# Substitutions in a nanobody against a Haliotis thioredoxin-like protein

The target is a thioredoxin-like protein from Haliotis, possibly a single domain of it. The binder is a 126-residue nanobody, numbered sequentially along its chain, as is the target. All structures here are modeled, so every binding effect is a prediction rather than a measurement.

Target sequence: MQMLTTKAGFDQALASSAGLVVVFFTADWSGPCRMMKPEAELMATKYSNVAFFMVNVDENSDTAEKCKIEGLPTFKFYKNGTEVDSLVGASGAGFEDKITHNQ

Starting design: QVQLQESGGGLVQAGGSLRLSCAASGNISRIAIYGWYRQAPGKERELVASIINDGSTGYADSVKGRFTISRDNAKNTVYLQMNSLKPEDTAVYYCAAGHFYDPDNLMGPEEGYNYWGQGTQVTVSS

Modelled complex:
Amino acid sequence: MQMLTTKAGFDQALASSAGLVVVFFTADWSGPCRMMKPEAELMATKYSNVAFFMVNVDENSDTAEKCKIEGLPTFKFYKNGTEVDSLVGASGAGFEDKITHNQ
Amino acid sequence: QVQLQESGGGLVQAGGSLRLSCAASGNISRIAIYGWYRQAPGKERELVASIINDGSTGYADSVKGRFTISRDNAKNTVYLQMNSLKPEDTAVYYCAAGHFYDPDNLMGPEEGYNYWGQGTQVTVSS
């Protein structure tokens, strides 16, 4: 999964993607984020038509602020540059369900 | 650009009560979590209580039932009511604030707190 390190890179990733986009908001100090990272990488392999990205909230704080992130982990789901769904907290089954529902 | 100012520390006899206050100022609109830490001499700093914007709270086992964290949004102030104080509660108490929290465990790690007050001494005599 590609890490988006700037707000401009985040905006470009949403604009350039034709299908479902999933953004995983994470922090290095968050245990739940570390547990969800391998789950998100598995989903990126399983759903190859879905674009998956990461944002580290400490390294890309402008993007985290724009998206109003508070709980970690947070997954945001986008189509055509518009948020269509979100998931707050570490739930592997909940994460896959959101991917299949919004595909 | 967030400032935290603690007050209300002091000397109290065992069994007594104190109320700590933490006045928050500056760019506080993005604060998602407040916490009270304490550090006793020779010990690591520990989180004792936390509160998020919806009023949900977390407590360390050592203070459950004795300490209560609360906030007054109109005054941008967070409180720690400390009852049934024990000598082992003697510490410097710090107010801390952060932008992010774990929704499943409000007693998250220190790295989630971005801003810190100067601390206020609480001393509990036997």

The starting design sits mainly on target loops, which it reaches with CDR3. Binder Phe100 lies against target Trp29, Val57, Ala64, Ile69, Glu70 and Leu72. Binder Tyr101 makes backbone-to-backbone hydrogen bonds with target Glu70 and Leu72 and rests against Glu70 and Gly71. Binder Pro103 meets target Gly71 and Val88, while binder Pro109 and Glu111 touch target Trp29. From CDR1, Arg30 forms a salt bridge with target Glu65, and Ala32 contacts target Glu70.

Each variant is built on the best design so far, the incumbent, and compared with it. Substitutions are always in the binder.

## Variant 1

The binder with Phe100 to Val and Tyr101 to His is predicted to underperform the incumbent. The shorter valine loses target Val57 and Ala64. His101 keeps both backbone hydrogen bonds but gives up the tyrosine's packing against target Glu70 and Gly71. Elsewhere, binder Asp102 gains a hydrogen bond to target Ser30, and binder Pro103 leaves target Val88. Thinner packing probably outweighs the new bond.

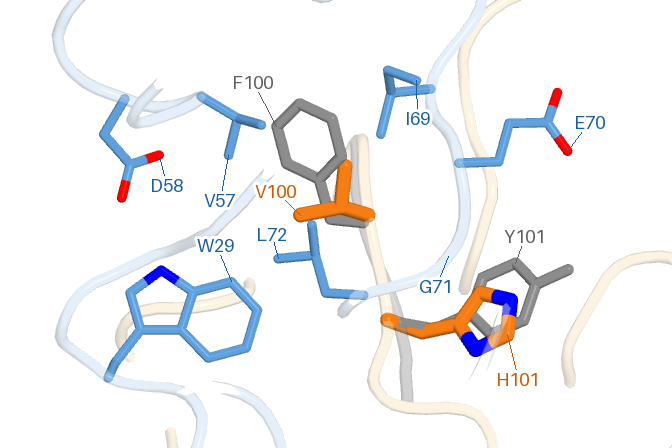
Phe100 to Val and Tyr101 to His near target Trp29, Val57, Glu70 and Leu72, with old side chains gray, new ones orange and target residues blue. In every panel, a dashed line is a polar contact in that particular model; a bond that most other predictions lack is treated as absent in the text.

## Variant 2

Against the incumbent, Ile52 to Thr with Pro109 to Thr is predicted to leave a far poorer binder. The model cannot place it reliably. Ile52, in CDR2, had no stable target contact, whereas Pro109 lay against target Trp29. Replacing a rigid proline may loosen CDR3, and a polar residue at 52 may unsettle the nanobody itself.

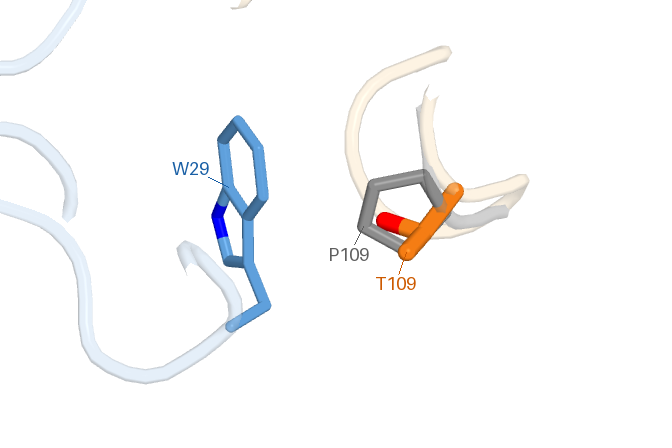
Pro109 to Thr, shown with target Trp29.

## Variant 3

In the model, Ala32 to Trp and Asn53 to Tyr render the binder much less sticky toward the target, and its position becomes uncertain. Ala32 sat against target Glu70, and Asn53, in CDR2, only grazed it. Two large rings plausibly crowd a space that accommodated small side chains.

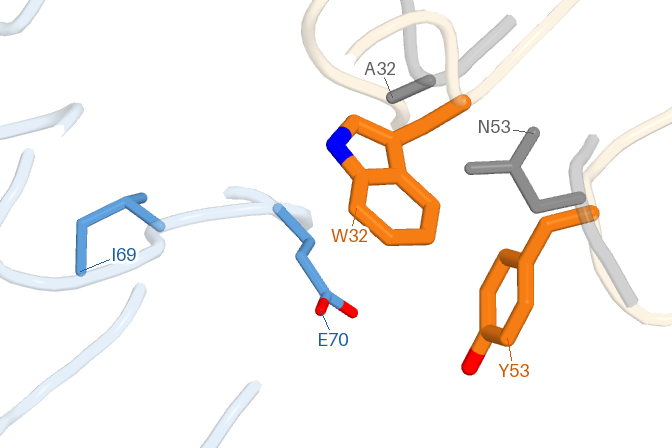
Ala32 to Trp and Asn53 to Tyr, with target Ile69 and Glu70.

## Variant 4

Tyr101 to Arg and Asp102 to Lys, within CDR3, are predicted to strongly disfavor binding. No dependable complex emerges. Tyr101 supplied backbone bonds and packing along target Glu70 to Leu72, and Asp102 lightly touched target Pro32 and Leu72. Although Glu70 is acidic, two long, flexible cations seem a poor replacement for a flat ring and a short acid.

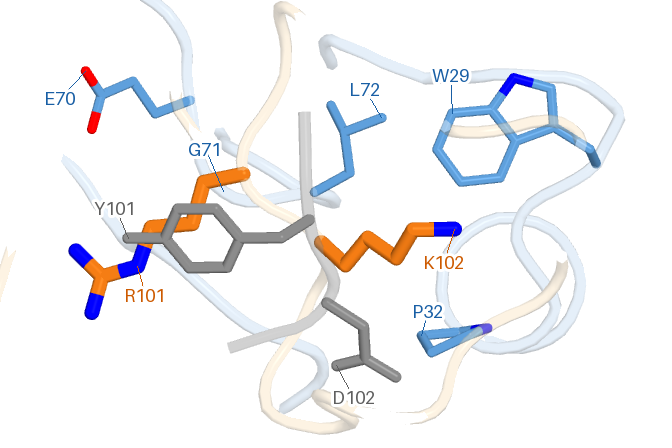
Tyr101 to Arg and Asp102 to Lys, laid onto the earlier design's pose, near target Pro32, Glu70, Gly71 and Leu72.

## Variant 5

Arg30 to Phe and Asp104 to His are evaluated together, and the predicted effect is strongly unfavorable. Phe30 still touches target Glu65 but cannot form the salt bridge. His104 contacts target Gly89 and hydrogen-bonds to the Ala90 backbone, both of which Asp104 only brushed. Since position 104 gains contacts, the lost charge pair is the likelier cause.

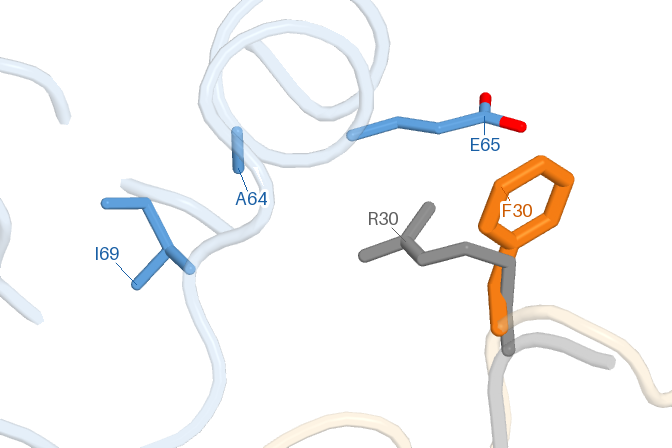
Arg30 to Phe beside target Ala64, Glu65 and Ile69.

## Variant 6

Phe100 to Asp with Tyr101 to Asn seems, by the computation, to hurt binding badly. The binder finds no trustworthy placement. Both rings at the center of the interface are gone, and the aspartate would bring a charge among target Trp29, Val57, Ile69 and Leu72, where shedding its water is probably costly.

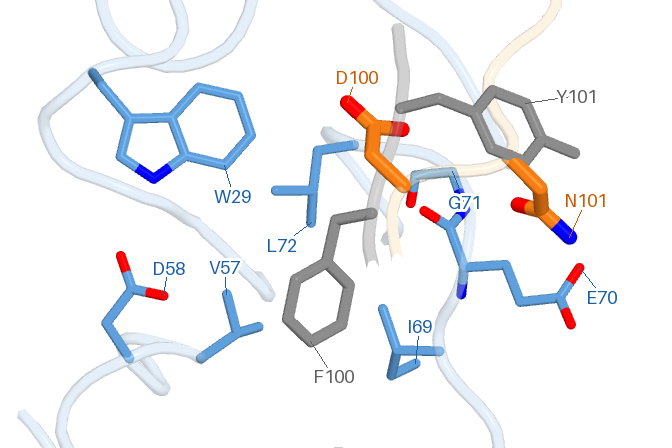
Phe100 to Asp and Tyr101 to Asn, laid onto the earlier design's pose, near target Trp29, Val57, Ile69, Glu70 and Leu72.

## Variant 7

The binder with Phe100 to Met and Pro109 to Leu is predicted to fall far short of the incumbent. Its docking is unresolved. Both original residues touched target Trp29, and both replacements are nonpolar but more flexible. Hydrophobicity alone therefore appears insufficient, and shape or rigidity may matter at one or both positions.

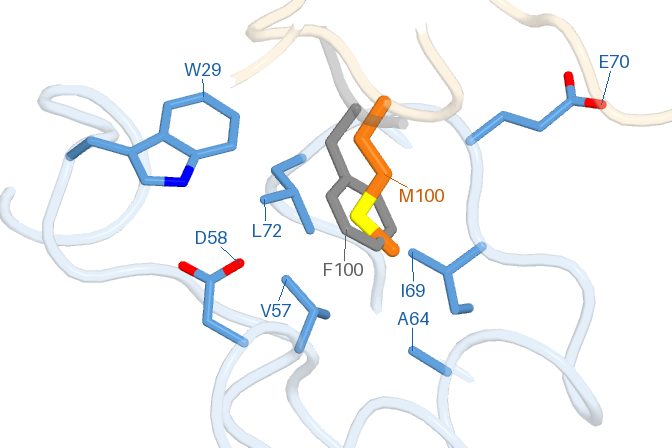
Phe100 to Met among target Trp29, Val57, Ala64, Ile69 and Leu72.

## Variant 8

Against the incumbent, Ile31 to Val with Gly112 to Phe is predicted to leave a better binder. Phe112 lies against target Trp29, which the glycine hardly reached. Val31 skims target Glu70, where Ile31 had no lasting contact. Binder Pro103 gains target Gly89, while binder Phe100 loses target Ala64, and binder Pro109 and Glu111 lose Trp29. The new aromatic contact plausibly more than compensates, though it is not tested alone. Both substitutions carry forward.

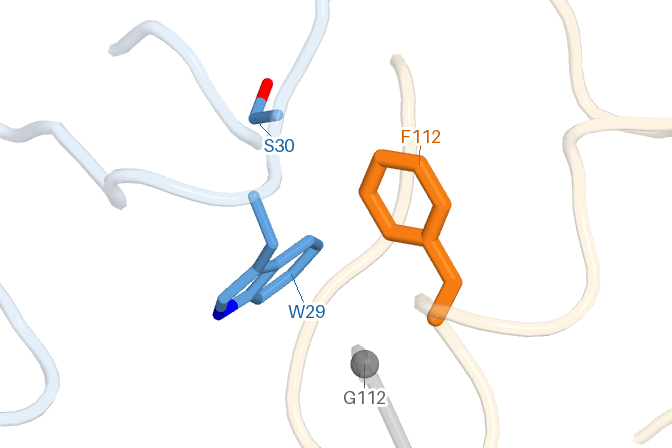
Gly112 to Phe, with target Trp29 and Ser30.

## Variant 9

His99 to Arg and Phe100 to Tyr render the modeled binder stickier toward the target. Tyr100 keeps the same target partners: Trp29, Val57, Ile69, Glu70 and Leu72. Position 99 stays peripheral, trading glancing contact with target Ile69 and Glu70 for the same with Asp58 and Glu70. A positive charge near two acids may help, but the contacts do not explain the gain. This variant becomes the incumbent.

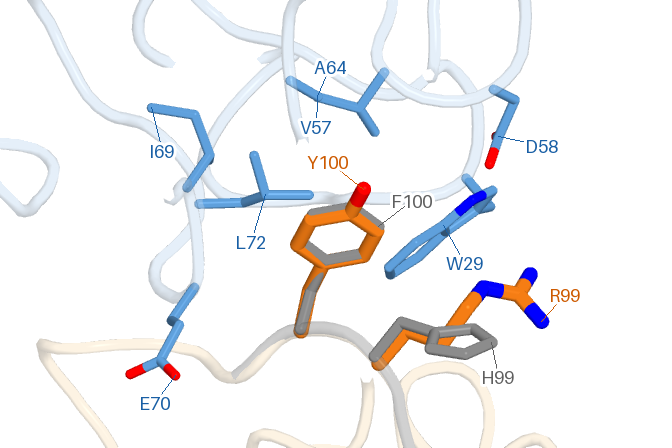
Phe100 to Tyr and His99 to Arg, near target Trp29, Val57, Asp58, Glu70 and Leu72.

## Variant 10

Ile52 to Val and Phe112 to Gly together are predicted to disfavor binding. Neither residue at 52 holds a target contact, and Gly112 scarcely reaches target Trp29. Binder Pro109 regains Trp29 and binder Tyr100 picks up target Ala64, but binder Pro103 loses target Leu72 and Gly89. The ring at 112 seems useful in this version of the loop, although an internal effect of Val52 remains possible.

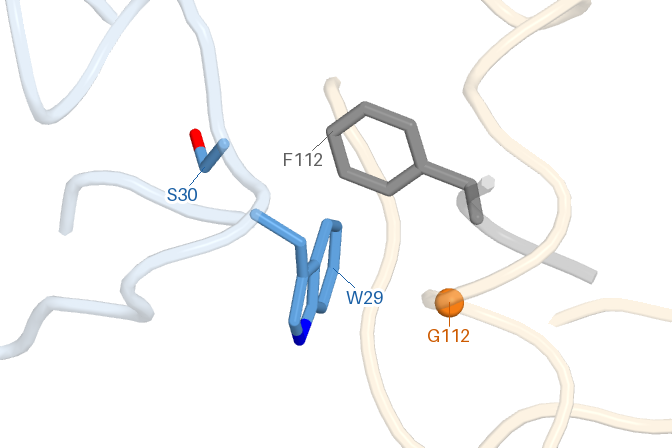
Phe112 to Gly, with target Trp29 and Ser30.

## Variant 11

Arg99 to Glu and Phe112 to Tyr are evaluated together, and the prediction is roughly neutral. Tyr112 keeps the contact with target Trp29 and adds a hydrogen bond to target Ser30. Glu99 only brushes target Ile69 and Glu70. Either the charge at 99 matters little, or the new bond offsets its reversal. The incumbent stays.

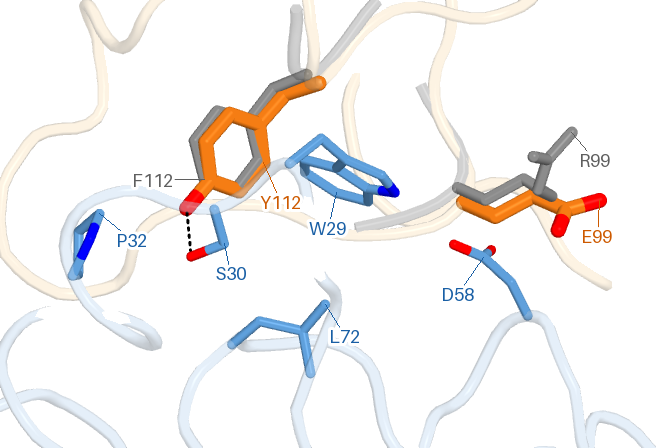
Phe112 to Tyr and Arg99 to Glu, near target Trp29, Ser30 and Asp58.

## Variant 12

Tyr100 to Met with Phe112 to Ile seems to hurt predicted binding severely. The model settles on no reliable arrangement. Two rings that touched target Trp29 become aliphatic side chains, and methionine may be unable to reproduce the tyrosine's broad contact with target Val57, Ile69 and Leu72. Variant 7 also carries Met100 and fares similarly.

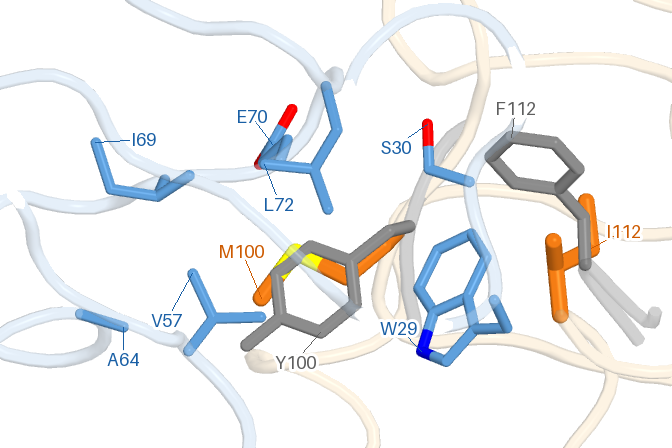
Tyr100 to Met and Phe112 to Ile, near target Trp29, Val57, Ile69 and Leu72.

## Variant 13

The binder with Arg99 to Gln and Asp104 to Ser is expected to underperform the incumbent. Gln99 remains at the margin, near target Ile69 and Glu70. In the incumbent, Asp104 contacts target Gly89 and hydrogen-bonds to the Ala90 backbone, whereas the shorter serine holds neither. That loss is the more plausible cause.

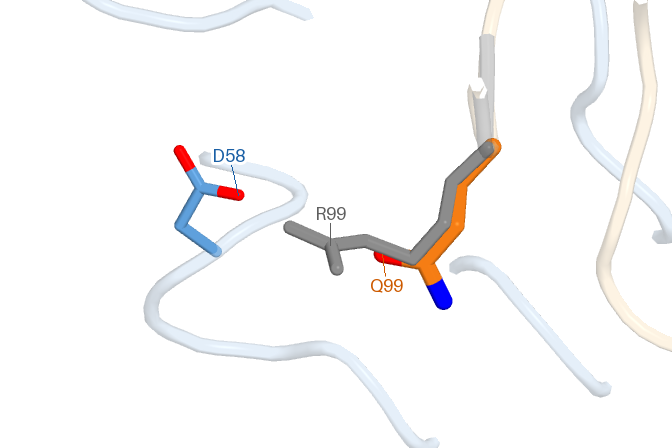
Arg99 to Gln, shown with target Asp58.

## Variant 14

Against the incumbent, Pro103 to Val with Phe112 to Gly is predicted to leave a better binder. Val103 retains the packing against target Gly71, Val88 and Gly89, and its contact with Leu72 becomes a backbone-to-backbone hydrogen bond. Unlike proline, valine has a backbone NH to donate. Gly112 largely lets go of target Trp29, but binder Tyr100 gains target Ala64, and binder Asp102 now touches and hydrogen-bonds to target Ser30.

Because Phe112 to Gly accompanies a loss in variant 10, Val103 is the likelier source of the gain. Both substitutions carry forward.

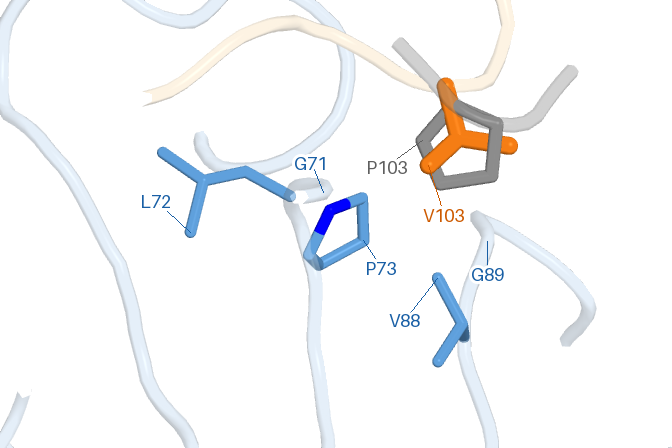
Pro103 to Val beside target Gly71, Leu72, Val88 and Gly89.

## Variant 15

Tyr100 to Phe and Pro109 to Asn render the modeled binder less sticky toward the target. Phe100 keeps all of the tyrosine's partners, and Asn109 keeps target Trp29 while adding a hydrogen bond to its backbone. The contacts therefore do not account for the decline. Losing the hydroxyl or the proline's stiffness could contribute.

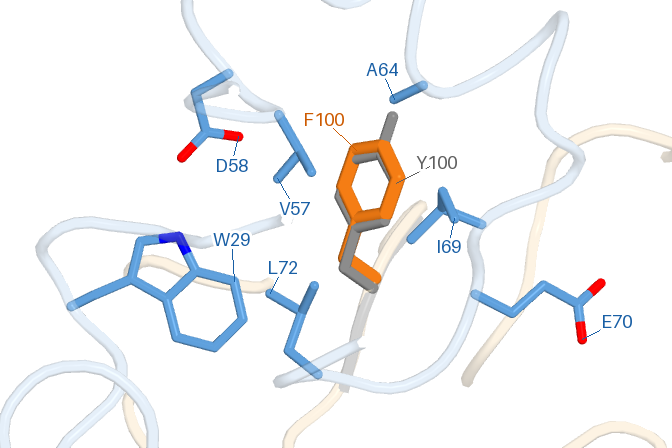
Tyr100 to Phe among target Trp29, Val57, Ala64, Ile69 and Leu72.

## Variant 16

Arg30 to His and Tyr100 to Glu, within CDR1 and CDR3, are predicted to strongly disfavor binding. The complex can no longer be modeled with confidence. Histidine, shorter and mostly neutral, is unlikely to sustain the salt bridge to target Glu65. Glu100 would put an acid on a largely nonpolar patch bordered by target Asp58 and Glu70.

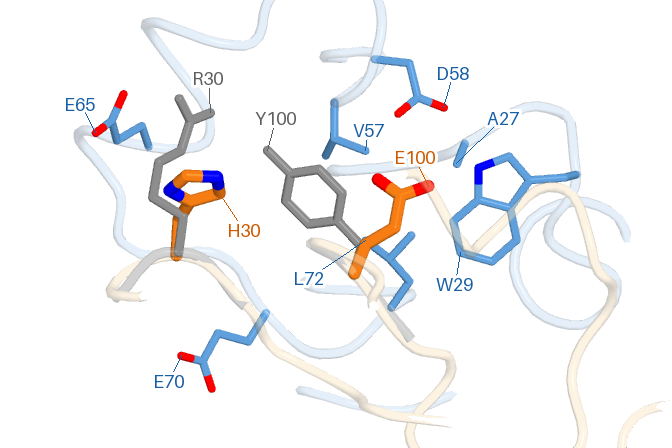
Tyr100 to Glu and Arg30 to His, laid onto the earlier design's pose, near target Trp29, Asp58, Glu65 and Glu70.

## Variant 17

Ala32 to Arg and Gly112 to Tyr are evaluated together, and the computed effect is strongly unfavorable. Arg32 touches target Glu70, as the alanine did, without forming a salt bridge, and Tyr112 reaches target Trp29. However, binder Tyr100 loses target Leu72, binder Tyr101 loses its backbone bond to target Glu70, and binder Asp104 loses its bond to target Ala90. Tyr112 appears tolerated in variant 11, so the bulky arginine may be displacing CDR3.

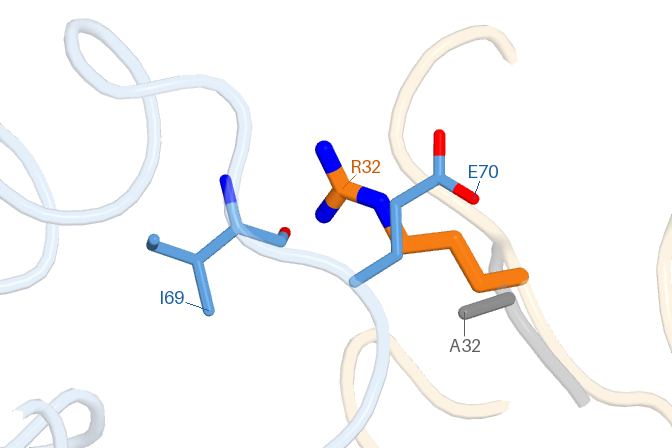
Ala32 to Arg beside target Ile69 and Glu70.

## Variant 18

Tyr101 to Glu with Asp104 to Gly seems, in the model, to hurt binding greatly. Glu101 keeps only the backbone bond to target Leu72, losing the bond to Glu70 and the packing against Glu70 and Gly71. Gly104 drops the bond to target Ala90. Binder Ala32 also leaves target Glu70, and binder Val103 leaves target Val88. The backbone pairing may depend partly on the side chains supporting it.

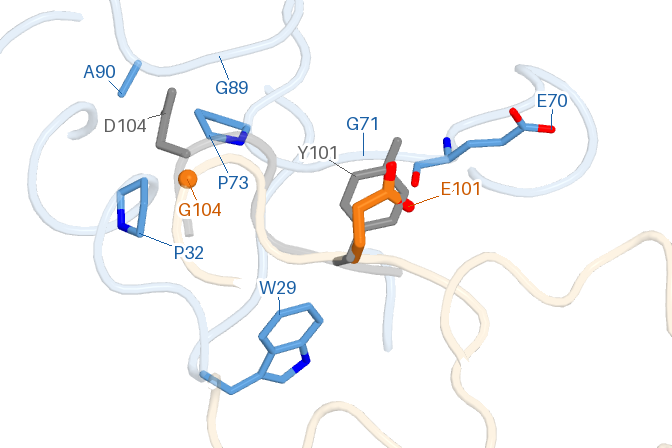
Tyr101 to Glu and Asp104 to Gly, near target Glu70, Gly71, Gly89 and Ala90.

## Variant 19

The binder with Val31 to Ile and Asn114 to Asp is predicted to roughly match the incumbent. Neither residue at 31 holds a stable target contact. Asn114, in CDR3, had none either, and Asp114 brings a like charge near target Asp58 without an evident net penalty. Both positions appear peripheral, and the incumbent stays.

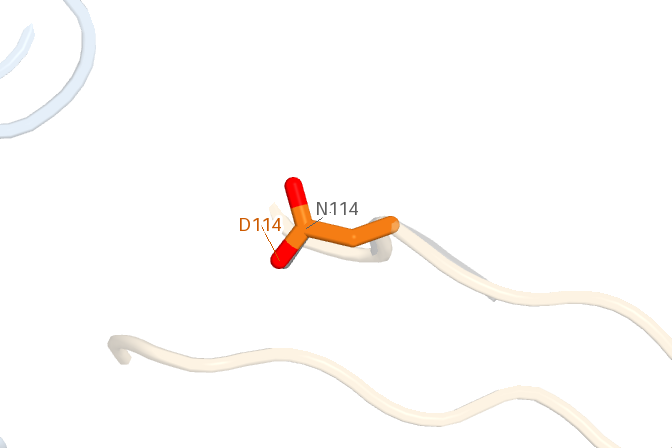
Asn114 to Asp, with no target residue close enough to be drawn.

## The best design

The best design is variant 14, which is predicted to bind far better than the start and has a confidently modeled interface. It carries Ile31 to Val, His99 to Arg, Phe100 to Tyr and Pro103 to Val, with position 112 back at glycine.

Final design: QVQLQESGGGLVQAGGSLRLSCAASGNISRVAIYGWYRQAPGKERELVASIINDGSTGYADSVKGRFTISRDNAKNTVYLQMNSLKPEDTAVYYCAAGRYYDVDNLMGPEEGYNYWGQGTQVTVSS

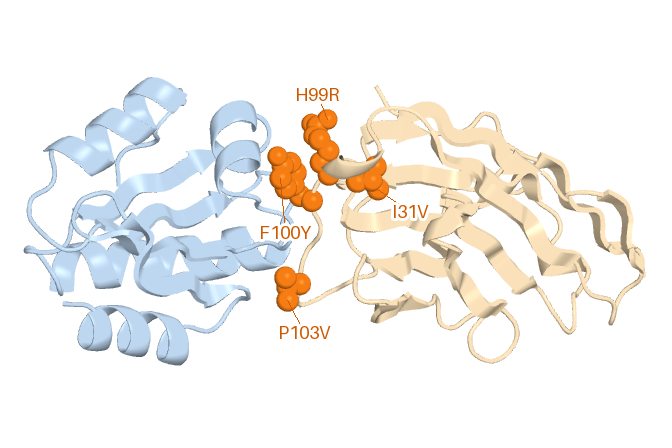
The whole final complex, with the target pale blue, the binder pale orange and side chains that differ from the start as orange spheres.

## What this target wants from a binder

Every variant changes two residues, so preferences at single positions are inferences. The predictions favor an aromatic ring at binder position 100, possibly tyrosine over phenylalanine, covering target Trp29, Val57, Ala64, Ile69, Glu70 and Leu72. They also favor backbone pairing with target Glu70 and Leu72, supplied by binder Tyr101 and extended by Val103, which combines a free NH with a compact nonpolar side chain against target Gly71, Val88 and Gly89.

Around this core, the models favor binder Arg30 for its salt bridge to target Glu65, and small residues at 32 and 53, where alanine touches target Glu70 and asparagine hydrogen-bonds to it. Binder Asp102 and Asp104 provide hydrogen bonds to target Ser30 and the Ala90 backbone. Binder Pro109 is worth keeping against target Trp29, which binder Glu111 also touches. A ring at 112 is optional, and positions 31, 99 and 114 appear more forgiving.

The predictions argue against small, flexible or acidic side chains at 100, replacing Tyr101, adding bulk at 32, and giving up the Arg30 salt bridge or the hydrogen bond at 104. New contacts at the edge do not appear to make up for disturbing the core.